User: The target is a Clr5 domain-containing protein from Mycosphaerellaceae: MSEPKMKRHQRIVDYFEQEYGQLGSTLAGWQAFSRDVGVPEGKSITQCKKFLKAVNVNIVDFVAAKKNGTAVYQFRSRAALAEYIRGHRSKRFPLGKAKEDSFLKSLLIHLV

The starting nanobody, numbered sequentially along its chain: EVQLVESGGGLVQAGGSLRLSCVASGITADLLNMAWYRQPPGNERDWVATIINDKTFYADSVKGRFTVSRDNAKNTLYLQMNSLEPEDTATYYCWDYLRKIWGQGTLVTVSS

The two are predicted to dock like this:
């Protein structure tokens, strides 16, 4: 992975920490994340995660859409998202980086 | 212009059934992240059911009685309501999470 791509991935981690809070410890943070992704705001962190598992969203595209004030594309299936990433390697997000942030981890679970 | 229009509401006896429809116009996407909400007279709008891709979710008060579904060919969201109770009396709205638009609502009145 080239140095520019590594810097972009770190900026994505920093973005989530800035926007939704570190550690994923507050319901308000999960509710804000849920609103931005386009799923119901759960009444608990567990319920928020349950709804988020049903959506198929590319991490890189989500951040871009959020920064641009546009709706993020939601893929119909995990397979469709995987095929999109295979065709566009710039849309891949490293597993190790995703595990550093609770919100990123919730979107990554859909790929597994 | 994207619009959501609900229909199918009316007066029904307790124990009866109704099917609500929400027709989306101006939407070209095959996949909808959609919900039903309801507003009882003099009360706040409450979440009823959500469909995200192939997954459905229900409020505890309607589980086993209501079913949300979608016909992509018709860009229509449905809510099948069975075993209706007077407490289900409300104006029912459809909601598009991605586009953040509400329908105009359809009134359901359940008489004892």
């Amino acid at each position: 992975m080239s140095e520019p791509k590594m810097k972009r991935h770190q900026r994505i981690v920093d973005y989530f920490e800035q926007e939704y809070g570190q550690l994923g410890s507050t319901l308000a943070g999960w509710q804000a994340f849920s609103r931005d992704v386009g799923v119901p705001e759960g009444k608990s962190i567990t319920q928020c995660k349950k709804f988020l598992k049903a959506v198929n969203v590319n991490i890189v595209d989500f951040v871009a859409a959020k920064k641009n004030g546009t709706a993020v594309y939601q893929f119909r299936s995990r397979a469709a998202l995987a095929e999109y990433i295979r065709g566009h390697r710039s849309k891949r997000f490293p597993l190790g980086k995703a595990k550093e942030d609770s919100f990123l981890k919730s979107l990554l679970i859909h790929l597994v | 212009e994207v619009q959501l229009v609900e229909s199918g509401g009316g007066l029904v006896q307790a124990g009866g059934s109704l099917r609500l429809s929400c027709v989306a116009s101006g939407i070209t996407a095959d996949l909808l992240n959609m919900a039903w909400y309801r507003q009882p007279p003099g009360n706040e709008r409450d979440w009823v059911a959500t469909i995200i891709n192939d997954k459905t979710f229900y409020a505890d008060s309607v589980k086993g009685r209501f079913t949300v579904s979608r016909d992509n060919a018709k860009n229509t969201l449905y809510l099948q309501m069975n075993s209706l109770e007077p407490e289900d009396t409300a104006t029912y709205y459809c909601w598009d999470y991605l586009r953040k638009i509400w329908g105009q609502g359809t009134l359901v009145t359940v008489s004892s």

Expert: All structures and effects here are computed predictions, judged at the binding interface, rather than measurements.

User: What happens with L to F at position 31 and Y to D at position 97 of the binder?

Expert: L31 has no consistent contact, while Y97 in CDR3 rests on the target's G38, V39 and P40. Predicted affinity is about unchanged, so the start remains the incumbent. F31 finds no partner, and D97 meets the same loop, which apparently accepts quite different side chains.

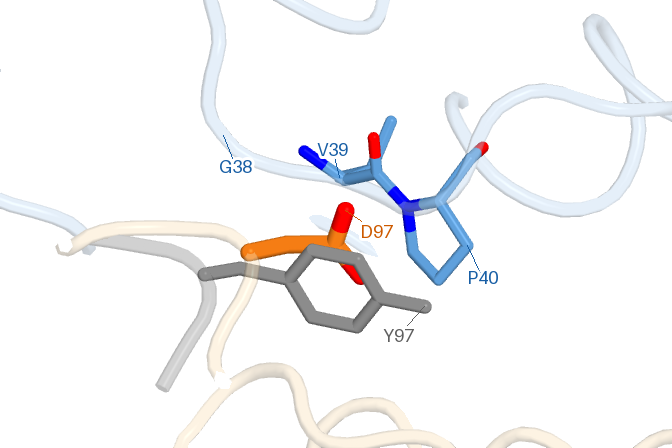
Y to D at position 97 beside target G38, V39 and P40, with the old side chain gray, the new orange and the target blue. Each close-up shows one of several predicted models, with close polar atoms joined by dashes; the discussion ignores those that don't recur across predictions.

User: And L to T at position 31 with N to F at position 53?

Expert: L31 lacks a partner; N53 in CDR2 hydrogen-bonds to the backbone of target A54. The complex is predicted to be similarly stable. F53 lies against target Q74, F75 and R76, perhaps offsetting that lost bond and binder I52's lost contact with target V39.

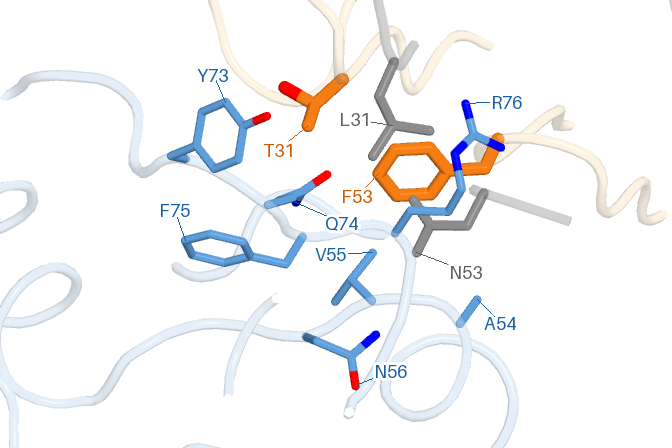
N to F at position 53 and L to T at position 31, with target A54 and Q74 to R76.

User: What about I to T at position 52?

Expert: I52 sits against target V39, A54 and V55. This replacement is predicted to destabilize the complex greatly. No reliable pose emerges; a smaller, polar side chain probably covers this hydrophobic patch poorly.

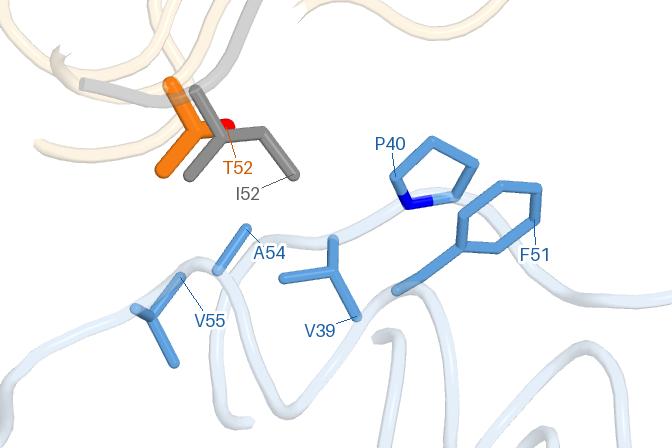
I to T at position 52, with target V39, P40, F51, A54 and V55.

User: And L to I at position 31?

Expert: L31, in CDR1, makes no lasting contact. Affinity is expected to hold steady, and the start is kept. Isoleucine finds no partner either, likely explaining the indifference.

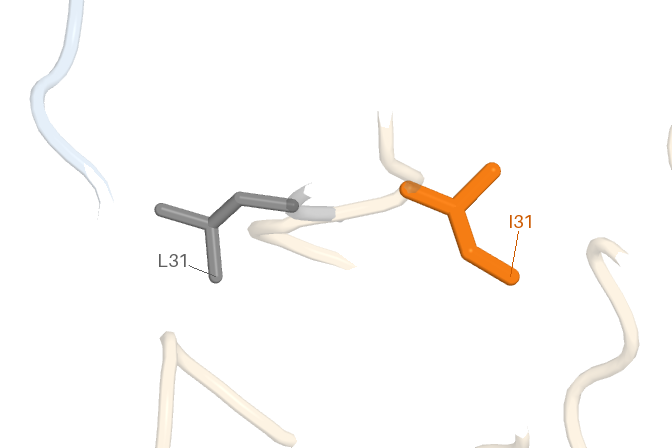
L to I at position 31, with the old binder overlaid on the new pose and no target residue nearby.

User: How about D to Q at position 30 with T to F at position 50?

Expert: D30 forms a salt bridge with target R76, and T50 touches target P40. Predicted stability hardly moves, so neither is adopted. Q30 hydrogen-bonds to R76, F50 also reaches target F51, and binder D46 pairs with target K43. These gains may balance the lost bridge.

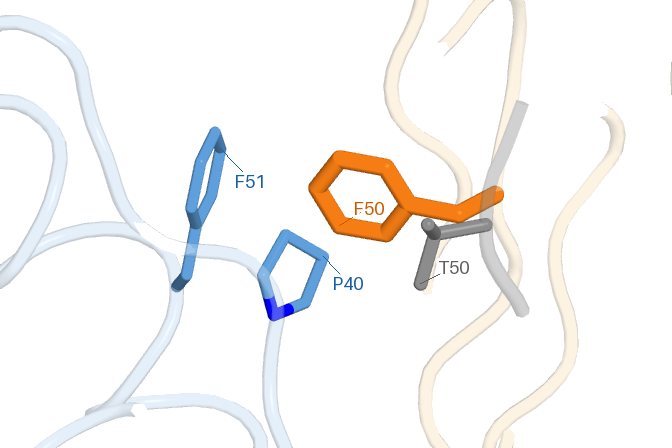
T to F at position 50, with target P40 and F51.

User: What of N to T at position 33 with Y to F at position 97?

Expert: N33 hydrogen-bonds to the target's Q74 and G38 backbone; Y97 covers target G38 to P40. This design is expected to enhance affinity and becomes the incumbent. T33 keeps the Q74 bond and trades the other for contact with target V39, while F97 covers the same loop. Threonine's methyl group may suit valine, though neither replacement is isolated here.

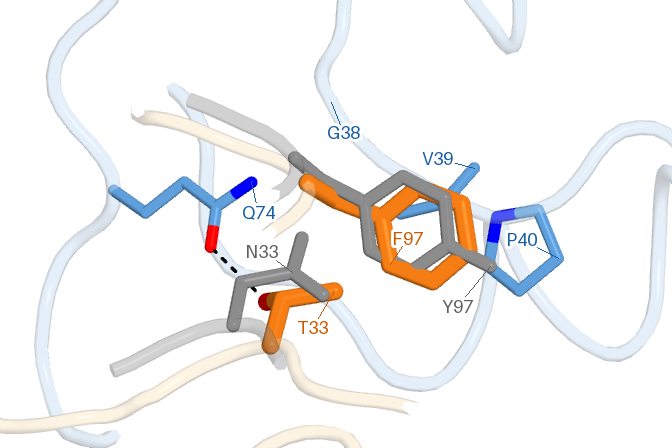
N to T at position 33 and Y to F at position 97, with target G38, V39, P40 and Q74.

User: Then T to Y at position 33?

Expert: T33 touches target V39 and bonds to Q74. Tyrosine is expected to reduce affinity sharply. The binder has no dependable placement, plausibly because the ring is too bulky here.

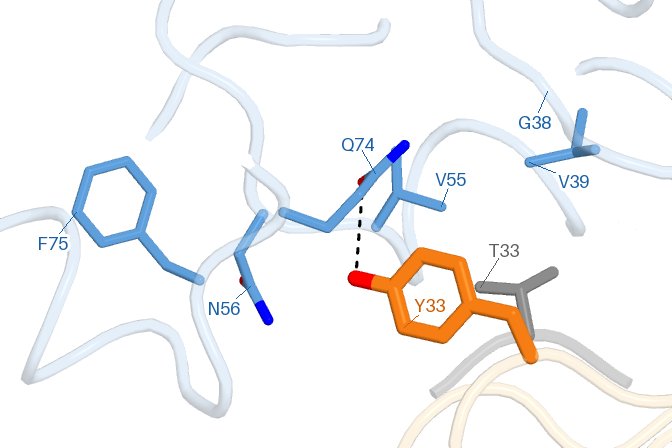
T to Y at position 33, with target G38, V39, V55 and Q74.

User: And F to M at position 57 with F to R at position 97?

Expert: F57 lies on target F51 and A54, and F97 on target G38 to P40. The pair is predicted to destabilize the complex severely, leaving no trustworthy pose. Lost aromatic packing may be responsible, but the blame cannot be divided.

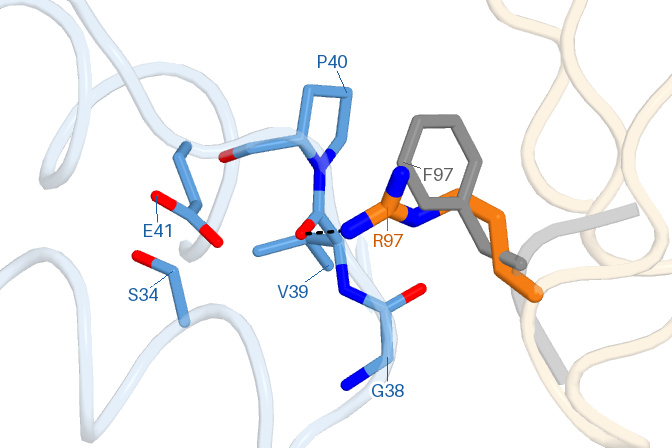
F to R at position 97, with target S34 and G38 to E41.

User: What about D to R at position 30 with L to I at position 98?

Expert: D30 pairs with target R76, and L98 touches target Q74. The design is predicted to stabilize the complex, and both replacements join the incumbent. R30 only grazes R76, while I98 still meets Q74. These contacts do not explain the gain.

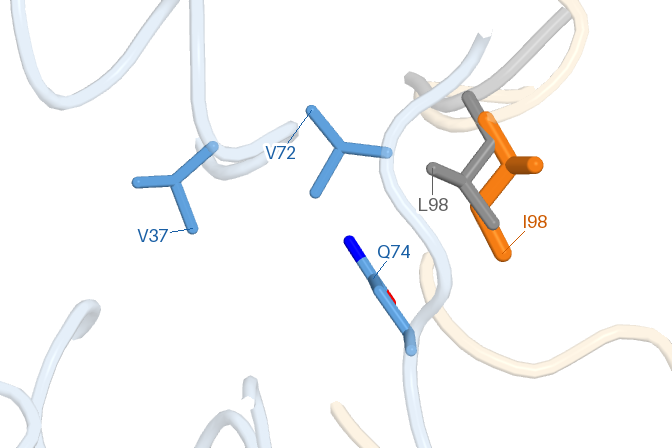
L to I at position 98, with target V37, V72 and Q74.

User: And T to P at position 50?

Expert: T50 in CDR2 rests on target P40. Proline is expected to enhance affinity and is carried forward. It keeps that contact, while the binder's framework engages further: W47 meets P40 and hydrogen-bonds to the backbone of target E41, and D46 forms a salt bridge with target K43. The compact, nonpolar ring may let these surfaces settle together.

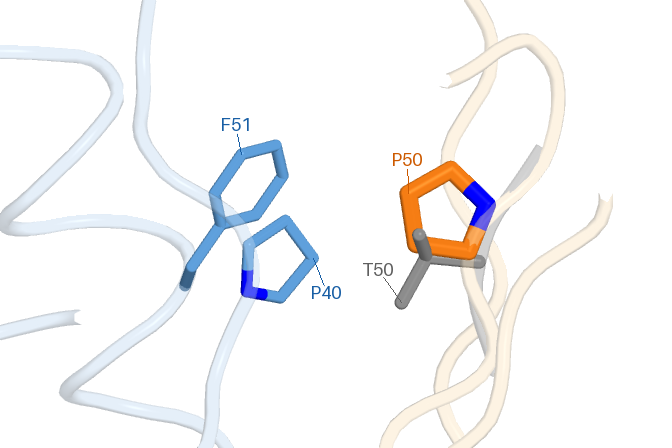
T to P at position 50, with target P40 and F51.

User: How about P to E at position 50 with N to G at position 53?

Expert: P50 touches target P40, and N53 bonds to target A54's backbone. This design is expected to reduce affinity greatly and yields no convincing pose. A charge against the nonpolar patch could be costly, as could a loop loosened by glycine.

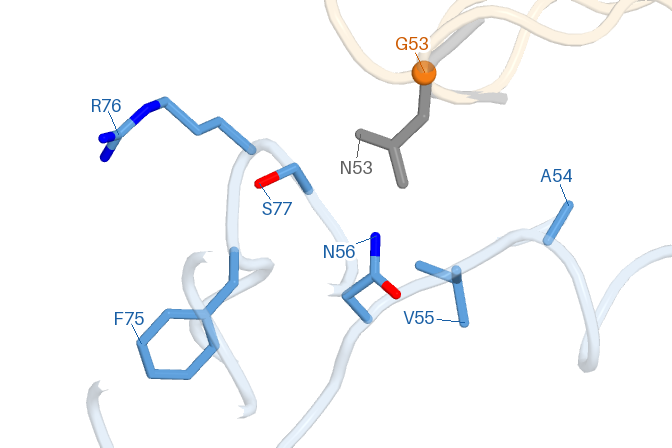
N to G at position 53, overlaid on the incumbent's pose, with target A54 to N56 and F75 to S77.

User: And P to L at position 50 with I to D at position 98?

Expert: P50 and I98 contact target P40 and Q74, respectively. The replacements are predicted to destabilize the complex strongly. L50 adds target F51, but D98 scarcely reaches Q74. Binder L32 loses target Q74 and R76, and binder T33 shifts from target V39 to P40. Since bulky F50 is tolerated in an earlier design, aspartate seems the likelier cause, though it is not isolated.

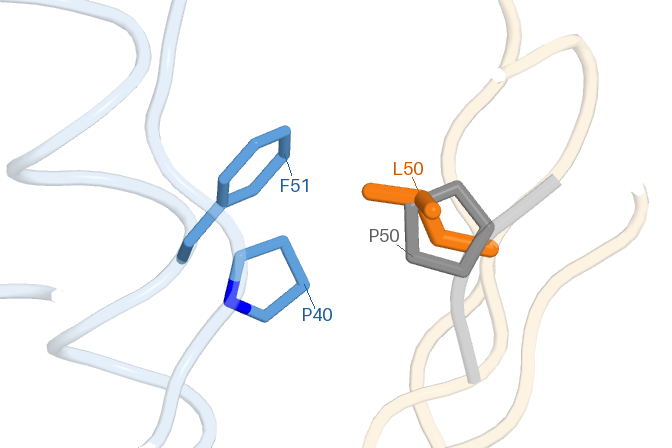
P to L at position 50, with target P40 and F51.

User: What of N to S at position 53 with F to Y at position 97?

Expert: N53 bonds to target A54's backbone, and F97 covers target G38 to P40. Expected affinity is similar, so the incumbent stays. Y97 keeps those contacts, though binder T33 loses target V39. S53 hydrogen-bonds to the target's N56 and R76 backbone, possibly an even exchange.

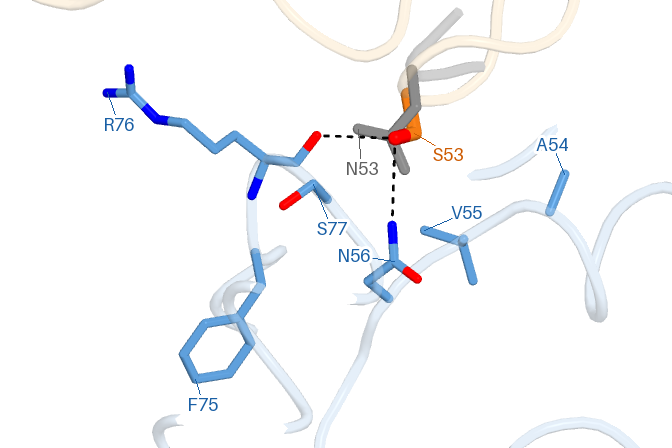
N to S at position 53, with target A54, N56 and R76.

User: And F to Y at position 97 with I to L at position 98?

Expert: F97 lies along target G38 to P40, and I98 against target Q74. Predicted stability is essentially level, and the incumbent holds. Both restored residues keep these contacts, hinting that the earlier paired gains owe more to positions 33 and 30.

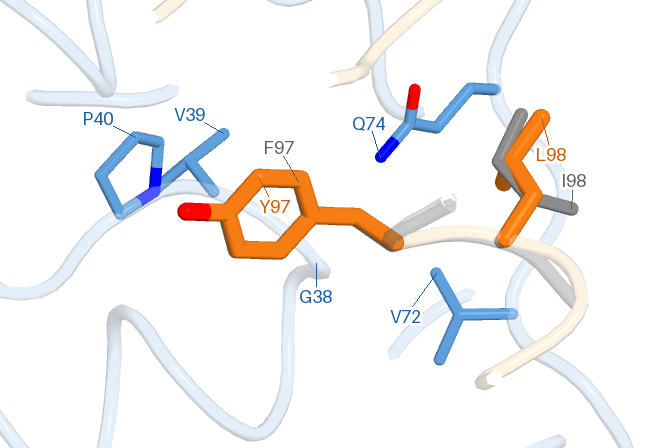
F to Y at position 97 and I to L at position 98, with target G38 to P40, V72 and Q74.

User: How about I to L at position 52 with F to W at position 97?

Expert: I52 now touches target V39, P40, F51, A54 and V55; F97 covers target G38 to P40. The pair is expected to reduce affinity. W97 retains the loop, but L52 loses V55 and binder T33 loses V39. Leucine's different branching may fit less well, or tryptophan may crowd its neighbors.

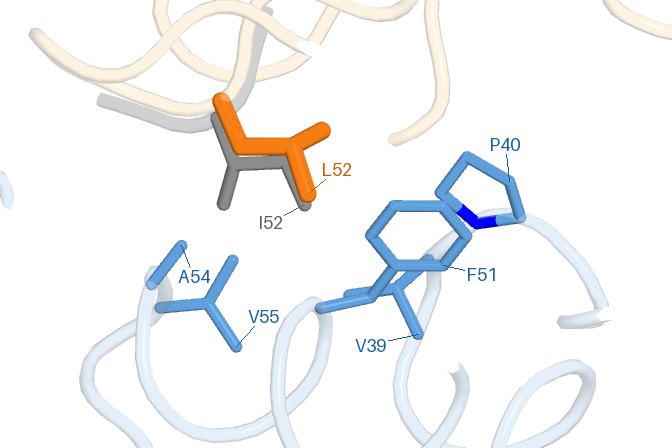
I to L at position 52, with target V39, P40, F51, A54 and V55.

User: And F to H at position 97?

Expert: F97 rests on target G38 to P40. Histidine is predicted to leave stability much the same and is not adopted. Its ring seems to serve equally on that loop, while binder K100 gains a hydrogen bond to target R35's backbone without evident benefit.

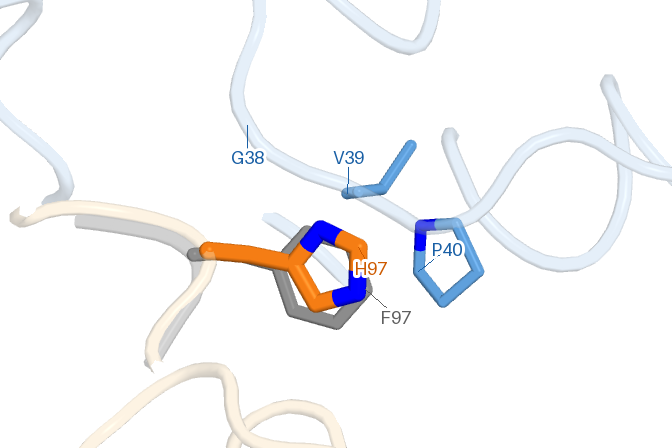
F to H at position 97, with target G38, V39 and P40.

User: Which design is best overall?

Expert: The incumbent carrying R30, T33, P50, F97 and I98 has a confidently modelled interface and is expected to enhance affinity greatly over the start: EVQLVESGGGLVQAGGSLRLSCVASGITARLLTMAWYRQPPGNERDWVAPIINDKTFYADSVKGRFTVSRDNAKNTLYLQMNSLEPEDTATYYCWDFIRKIWGQGTLVTVSS

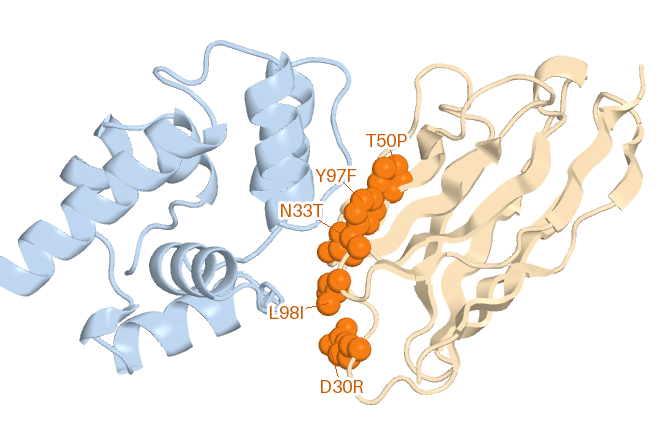
The whole final complex, with the target pale blue, the binder pale orange and replaced side chains as orange spheres.

User: What does this target want from a binder?

Expert: The predictions favor close nonpolar packing over the target's V39, P40, F51, A54 and V55. The binder supplies it through isoleucine at 52, proline at 50 and the aromatic W47 and F57. Around that core, they favor a small residue such as threonine at 33 and isoleucine or leucine at 98, both meeting target Q74. Binder L32 adds packing on target Q74 and R76, and binder D46 pairs with target K43.

Arginine at 30 accompanies a gain that its contacts leave unexplained. Position 31 is permissive, 53 accepts asparagine, serine or phenylalanine, and 97 does comparably with phenylalanine, tyrosine or histidine.

The predictions argue most clearly against a small polar residue at 52 or a large ring at 33. From paired replacements only, they also caution against acidic residues at 50 or 98, leucine at 50 or 52, glycine at 53, methionine at 57, and arginine or tryptophan at 97.